The target is large ribosomal subunit protein bL21: MYAVIATGGKQYKVQEGDAIYVEKIAAEVDSTIELNEVLAVSKEDGLVLGKPVVEGAKVVAKVEAQGKSKKIIVFKYKRKKDYRRKRGHRQAYTKLVIEKIQA

The starting binder was this nanobody, numbered sequentially along its chain: EVQLVESGGGLVQAGGSLRLFCAASGFTVSDYNMAWLRQAPGKRREWVAMIDRENIIAYADSVKDRFTISRDNAKNTVSLQMNSLKPEDTAIYFCAASLINDPDYDSKDYHWGQGTQVTVSS

Modelled complex:
Amino acid sequence: MYAVIATGGKQYKVQEGDAIYVEKIAAEVDSTIELNEVLAVSKEDGLVLGKPVVEGAKVVAKVEAQGKSKKIIVFKYKRKKDYRRKRGHRQAYTKLVIEKIQA
Amino acid sequence: EVQLVESGGGLVQAGGSLRLFCAASGFTVSDYNMAWLRQAPGKRREWVAMIDRENIIAYADSVKDRFTISRDNAKNTVSLQMNSLKPEDTAIYFCAASLINDPDYDSKDYHWGQGTQVTVSS
Repeated sequence: MYAVIATGGKQYKVQEGDAIYVEKIAAEVDSTIELNEVLAVSKEDGLVLGKPVVEGAKVVAKVEAQGKSKKIIVFKYKRKKDYRRKRGHRQAYTKLVIEKIQA
Repeated sequence: EVQLVESGGGLVQAGGSLRLFCAASGFTVSDYNMAWLRQAPGKRREWVAMIDRENIIAYADSVKDRFTISRDNAKNTVSLQMNSLKPEDTAIYFCAASLINDPDYDSKDYHWGQGTQVTVSS
């Protein structure tokens, strides 16, 4: 069984036990997350598609980590260096471990 | 001007229930990440529950399955239903709002209410 969920403007195909990296969610590490934007659930008896979401479906996950990725760009564009340093923000992410798909 | 006003706190026996409300003005609650935090005397502020702009709901392990956060867009409020209360739930409960999805942010990056006292007696 898998589900397709949406968060942070992106979609993720997940199964129980999967780890995914999503846009930052304002929750502490070890928190239990309920992801309610479930676009599809694949079951033994077929695929259930949402309109736009599957009513009553949720994905339960645990926050395993909160972090910021550092994108190292090796450039020789001197005029862009100051611009990059002012805007060179590391992209925040939340690592989730999928615990349960409730459909 | 952004304002948050908590209500519904009080004294309750262990095992009892209480519902907190957070009334928001100056913004729409569905446009913000809304959270409840609490602070017991002599302790640091503890995150409790969150409902974000994408309707993602999260709970601290200590309150999971006992507390329920919800949002009423028509009344522009967020509520926290607290069941099976324990003496360790005694604290001042704060409602908070932010447009930022980073829990590591300084508390000044949030709009805060003044808090409501919850006291759970044994």

All structures and binding outcomes here were predicted by computer, and none was measured in an experiment.

The first round put leucine in place of Tyr105, a residue in the binder's CDR3 loop with no consistent target contact. Predicted binding was essentially unchanged, so the starting design remained the current lead. Leucine found no lasting partner either.

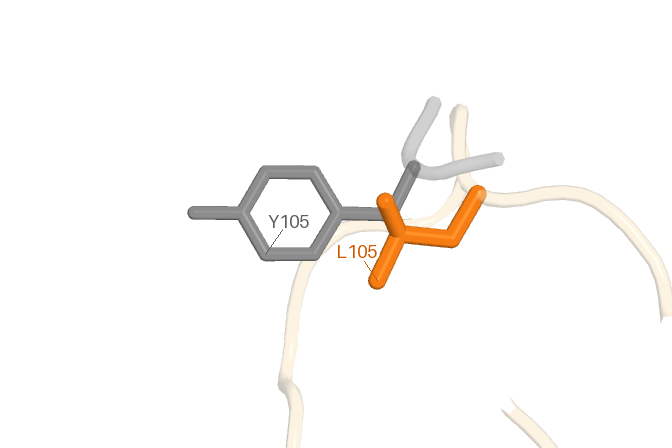
Leucine (orange) in place of binder Tyr105 (gray), with no target residue, otherwise shown in blue, near enough to draw. The close-ups each come from a single predicted structure, whose polar contacts are dashed; only those that persist from model to model count as bonds in the text.

Next came tyrosine in place of CDR3's Asp102, which formed a salt bridge with the target's Lys24. The variant scored below the current lead and was dropped. It had no reliable bound structure, and losing the charge pair may have contributed.

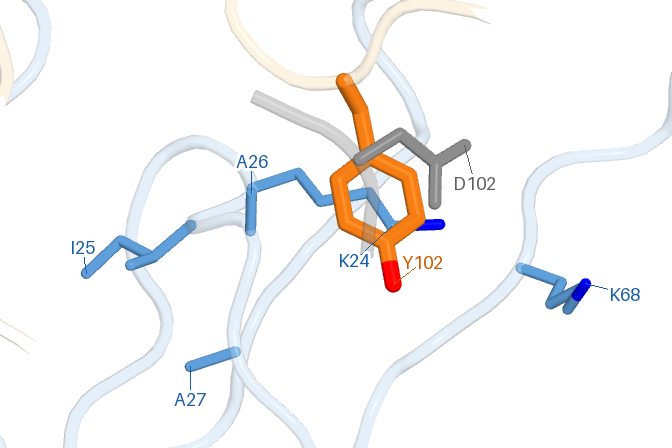
Tyrosine in place of binder Asp102, near target Lys24, Ala26 and Lys68.

In CDR1, tryptophan went in place of Tyr32, which had no regular contact with the target. This design was a better predicted binder and became the current lead. Tryptophan made no regular contact itself, but the binder's Tyr105 now rested against target Ala26, suggesting an indirect effect on CDR3.

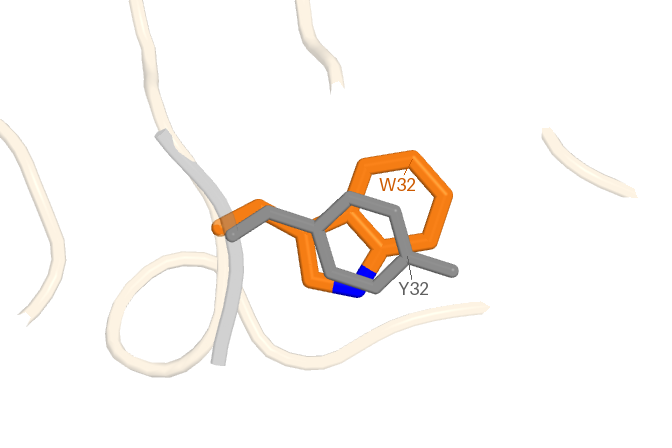
Tryptophan in place of binder Tyr32, with no target residue close enough to show.

The fourth round tried valine in place of Met50, a CDR2 residue lying against the target's Ala26. Predicted binding was much weaker, and methionine stayed. The complex could not be modelled with confidence, perhaps because short, branched valine cannot fill the same space as flexible methionine.

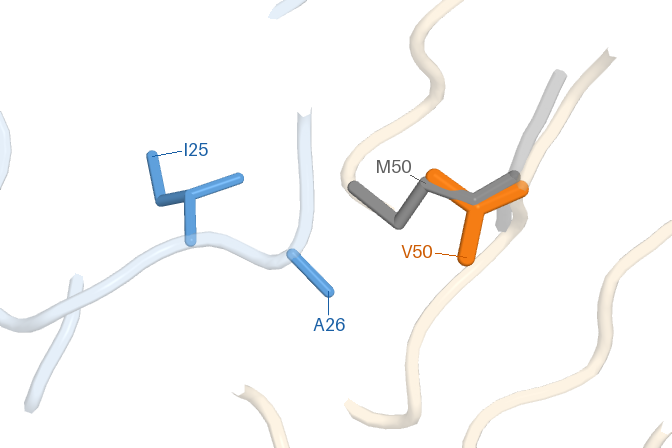
Valine in place of binder Met50, beside target Ile25 and Ala26.

Serine in place of Ala58 added a hydroxyl to a CDR2 side chain that nestled against target Ile33. The result scored far below the current lead and was discarded. No dependable binding arrangement emerged. Pressing a polar group against a hydrocarbon side chain is probably costly without a hydrogen-bond partner.

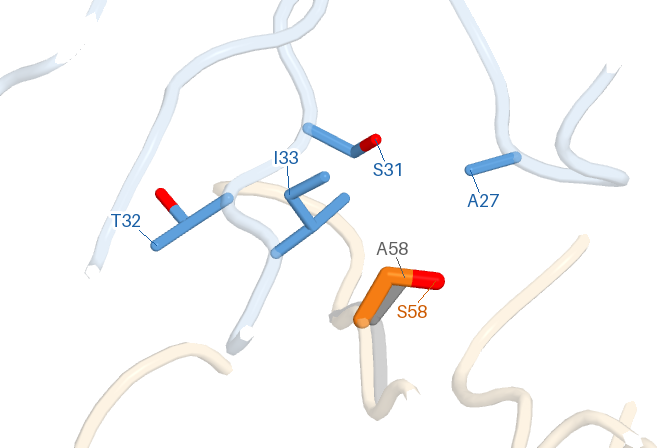
Serine in place of binder Ala58, overlaid on the earlier design's pose near target Ser31, Thr32 and Ile33.

The sixth round put isoleucine in place of the binder's Met50, the neighbour of target Ala26. This variant was expected to be a much weaker binder and was not kept. Its position on the target was uncertain. Isoleucine is about as large as methionine but branches next to the backbone like valine, so shape may matter more here than hydrophobic bulk.

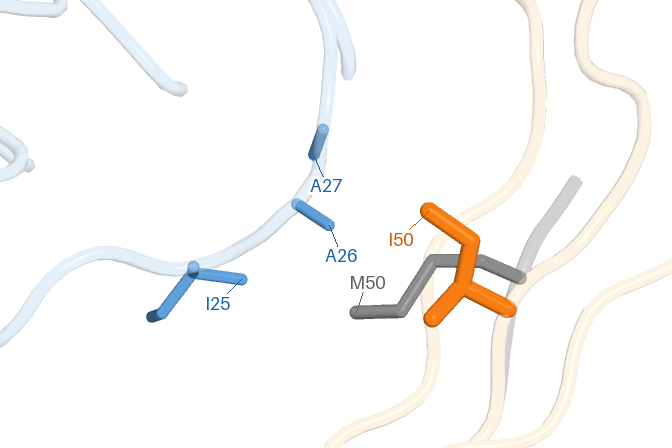
Isoleucine in place of binder Met50, with target Ile25, Ala26 and Ala27.

Leucine was then tried in place of CDR2's Glu54, which leaned on the target's Thr7 and hydrogen-bonded to both that residue and the backbone of Gly8. Predicted binding weakened, so glutamate remained. There was no trustworthy model of the complex, but leucine's side chain cannot form either bond, a likely reason for the loss.

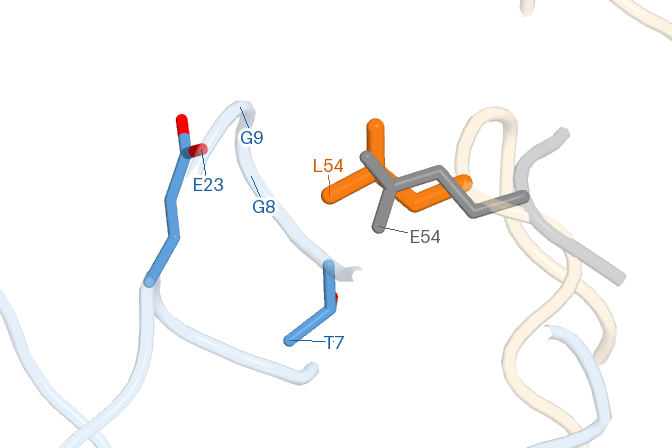
Leucine in place of binder Glu54, near target Thr7, Gly8 and Gly9.

Back in CDR3, glutamate went in place of Asn101, which lay against target Lys24. The design was a far poorer predicted binder and was set aside. It settled into no convincing orientation, leaving the cause unclear. An acid near a lysine evidently does not guarantee a useful salt bridge.

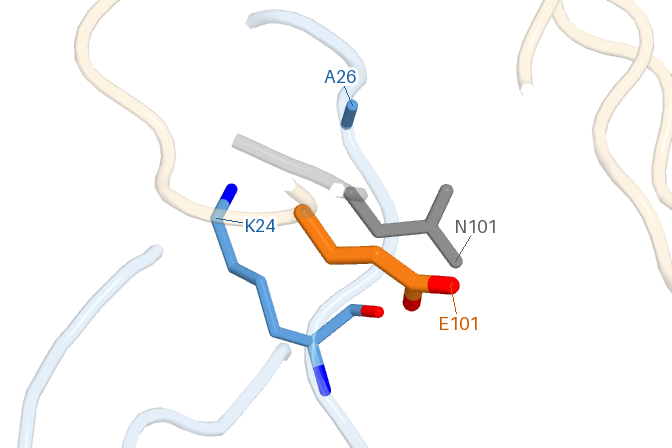
Glutamate in place of binder Asn101, beside target Lys24 and Ala26.

The ninth round placed phenylalanine in place of the binder's Asp102, which in the current lead only grazed target Lys24 and Ala26. It scored far below that design, and aspartate stayed. The bound structure was unresolved. Both aromatic substitutions had hurt, with or without a salt bridge to lose, so this part of CDR3 may need a small or charged side chain.

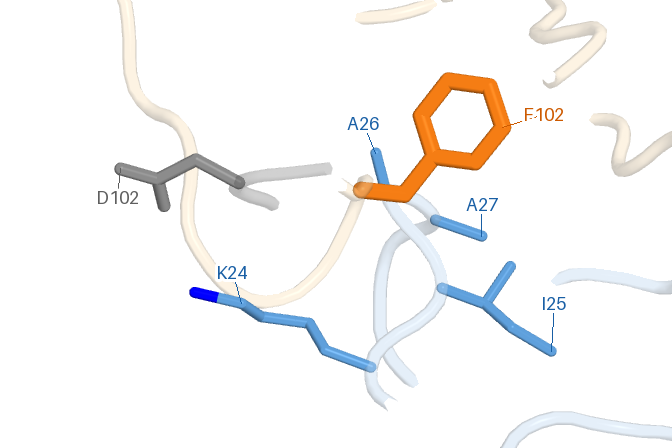
Phenylalanine in place of binder Asp102, superimposed on the earlier design's pose beside target Lys24 through Ala27.

Glutamine in place of Asn55 lengthened a CDR2 residue whose backbone hydrogen-bonded to the target's Asn36. Predicted binding was weaker, and the current lead held. The variant could not be placed reliably. Glutamine offers the same backbone, so the contact does not explain the result, though asparagine may suit the loop's turn better.

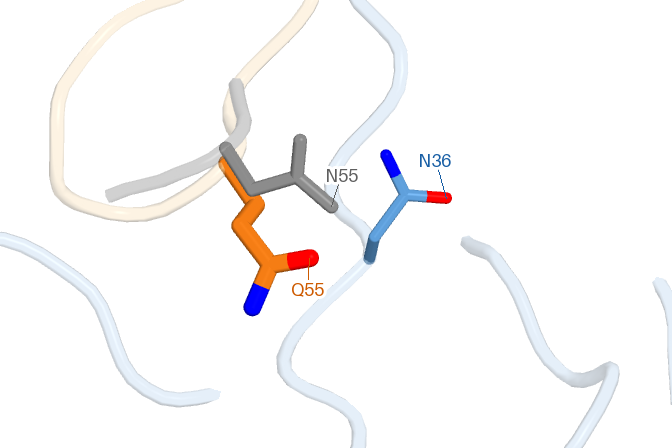
Glutamine in place of binder Asn55, next to target Asn36.

Then came leucine in place of CDR3's Pro103, which sat against target Lys24, Ala26 and Gln66. The substitution was predicted to stabilize the complex and was carried forward with Trp32. Leucine covered target Ala26, Ala27 and Glu28, while the binder's Tyr105 lost its packing against Ala26 and a hydrogen bond to that residue's backbone. Nonpolar contact with the two alanines may have outweighed those losses.

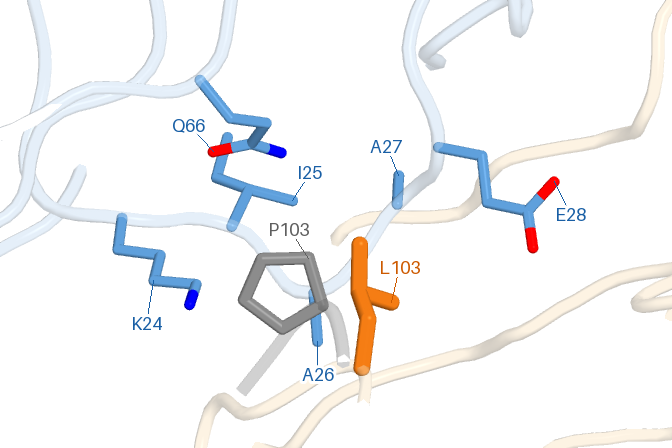
Leucine in place of binder Pro103, with target Lys24 through Glu28 and Gln66.

The twelfth round tested leucine in place of Ile57, a CDR2 residue that touched target Glu34 and shared a backbone-to-backbone hydrogen bond with it. The variant scored above the current lead and replaced it. Leucine kept both interactions, so the contacts offer no clear explanation. Moving the branch away from the backbone might have eased the fit.

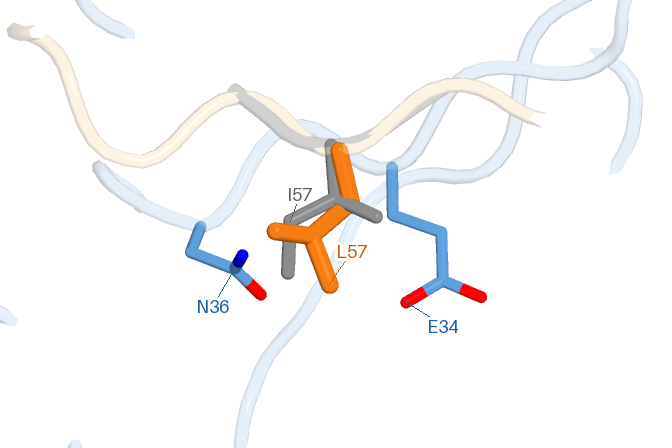
Leucine in place of binder Ile57, alongside target Glu34 and Asn36.

Glutamate followed in place of the binder's Leu103, then in contact with target Ala26 and Ala27. This was a poorer predicted binder, and leucine was retained. Glutamate did form a salt bridge with target Lys24 and touch Ala26 and Gln66, and binder Tyr105 regained its hydrogen bond to the Ala26 backbone. Those gains may not have repaid the cost of stripping water from a charged group.

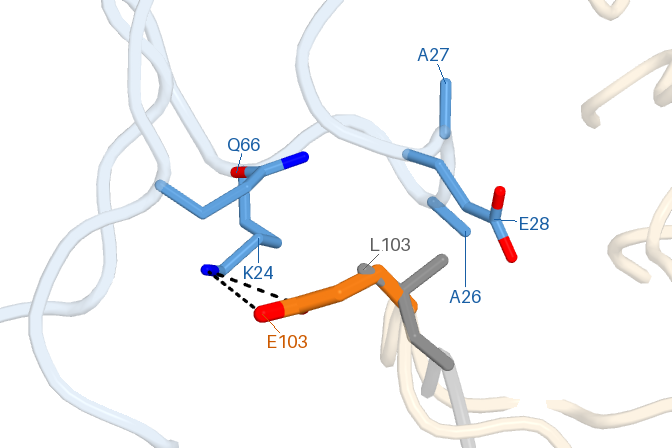
Glutamate in place of binder Leu103, near target Lys24, Ala26, Ala27 and Gln66.

Aspartate in place of Glu54 shortened the CDR2 side chain that reached target Thr7 and Gly8. The design was expected to be a weaker binder and went no further. Aspartate held the hydrogen bond to the Gly8 backbone but lost both interactions with Thr7. Together with the leucine result, this suggests the position needs reach as well as polarity.

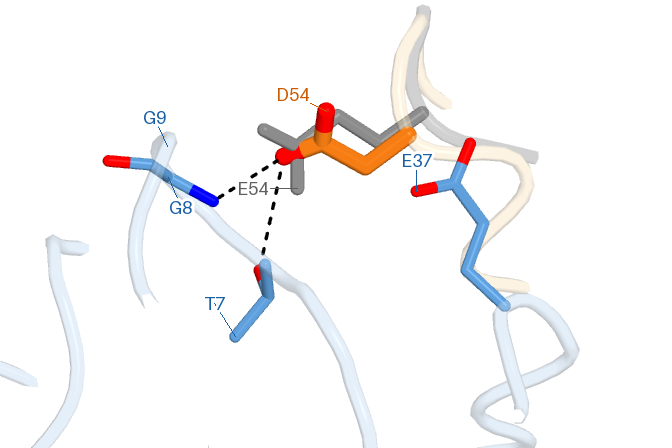
Aspartate in place of binder Glu54, with target Thr7, Gly8, Gly9 and Glu37.

The fifteenth round put glycine in place of the binder's Leu57, which rested on target Glu34 and paired with its backbone. Predicted binding was far weaker, so leucine stayed. No well-defined complex emerged. Glycine removes the packing that leucine or isoleucine supplies, and its flexibility probably loosens the paired strand.

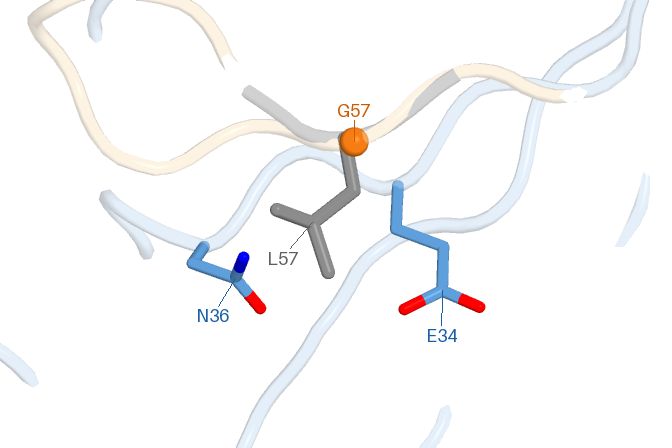
Glycine in place of binder Leu57, laid over the earlier design's pose near target Glu34 and Asn36.

Elsewhere in CDR2, asparagine went in place of Asp52, which only brushed the target's Ile25. Predicted binding was stronger, making this the current lead. Asparagine had no persistent target contact to account for the gain. One possibility is that shedding a negative charge helps near a target surface rich in acidic residues.

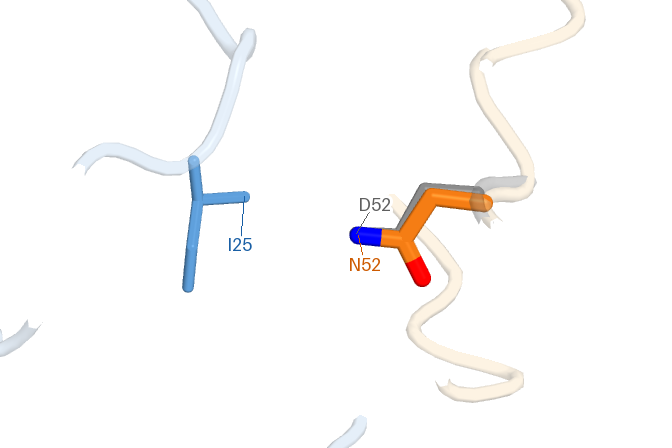
Asparagine in place of binder Asp52, near target Ile25.

Proline in place of Leu103 restored the original CDR3 residue where leucine was touching target Ala26, Ala27 and Glu28. The variant scored about level with the current lead, which kept its leucine. Proline again met target Lys24, Ala26 and Gln66, and binder Tyr105 recovered both interactions with Ala26. With Leu57 and Asn52 now in the binder, the two arrangements appeared comparable.

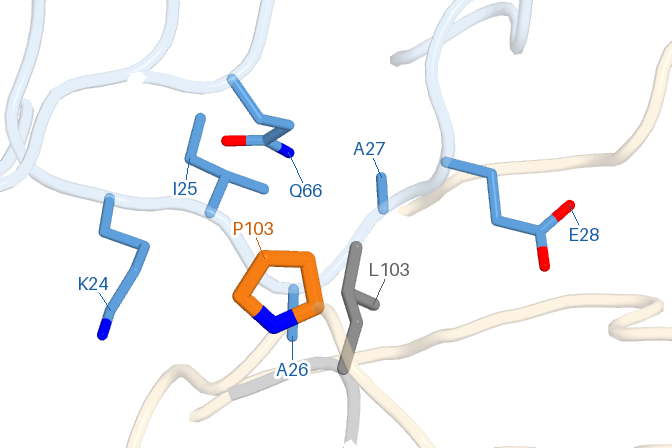
Proline in place of binder Leu103, beside target Lys24 through Glu28 and Gln66.

The eighteenth round tried leucine in place of CDR2's Tyr59, whose backbone hydrogen-bonded to that of target Thr32. Predicted binding was much the same, and tyrosine was kept. The backbone bond survived, although binder Leu103 lost touch with target Glu28. A contact made through the main chain probably leaves some freedom in the side chain.

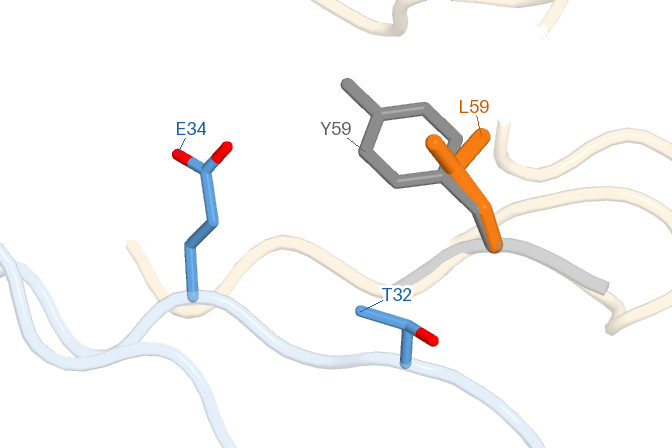
Leucine in place of binder Tyr59, next to target Thr32 and Glu34.

The best design overall came from the sixteenth round and was a far better predicted binder than the start, with a confidently modelled interface. It carried tryptophan in place of Tyr32, asparagine in place of Asp52, and leucine in place of both Ile57 and Pro103.

Its sequence was: EVQLVESGGGLVQAGGSLRLFCAASGFTVSDWNMAWLRQAPGKRREWVAMINRENILAYADSVKDRFTISRDNAKNTVSLQMNSLKPEDTAIYFCAASLINDLDYDSKDYHWGQGTQVTVSS

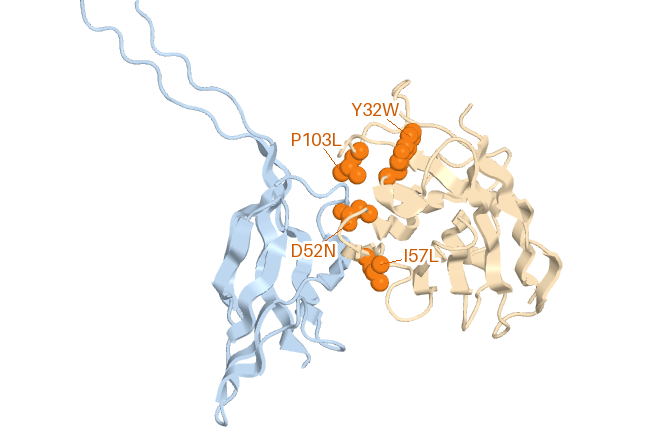
The whole final complex, with the target in pale blue, the binder in pale orange and the side chains that differ from the start as orange spheres.

Against bL21, the predictions favor a binder whose CDR2 runs along the target's strand, with backbone hydrogen bonds from binder Asn55, Leu57 and Tyr59 to target Asn36, Glu34 and Thr32, respectively. Nonpolar side chains support that pairing, with binder Ile56 against target Ile25 and Leu35, and binder Ala58 against target Ile33. In the framework, Trp47 meets target Ala27, Glu28 and Ser31, and Lys64 meets target Thr32, though neither position was varied.

They also favor a long hydrogen-bonding glutamate at binder position 54 for target Thr7 and Gly8, unbranched methionine at 50, and leucine at 57. In CDR3, they point to asparagine at 101 against target Lys24, aspartate at 102, and leucine or proline at 103 over target Ala26. The binder's Trp32 and Asn52 seem to help indirectly. The binder substitutions to avoid, by these predictions, are valine or isoleucine at 50, a shorter or nonpolar residue at 54, glutamine at 55, glycine at 57, serine at 58, aromatic rings at 102, and glutamate at 101 or 103, even with the target's Lys24 close by.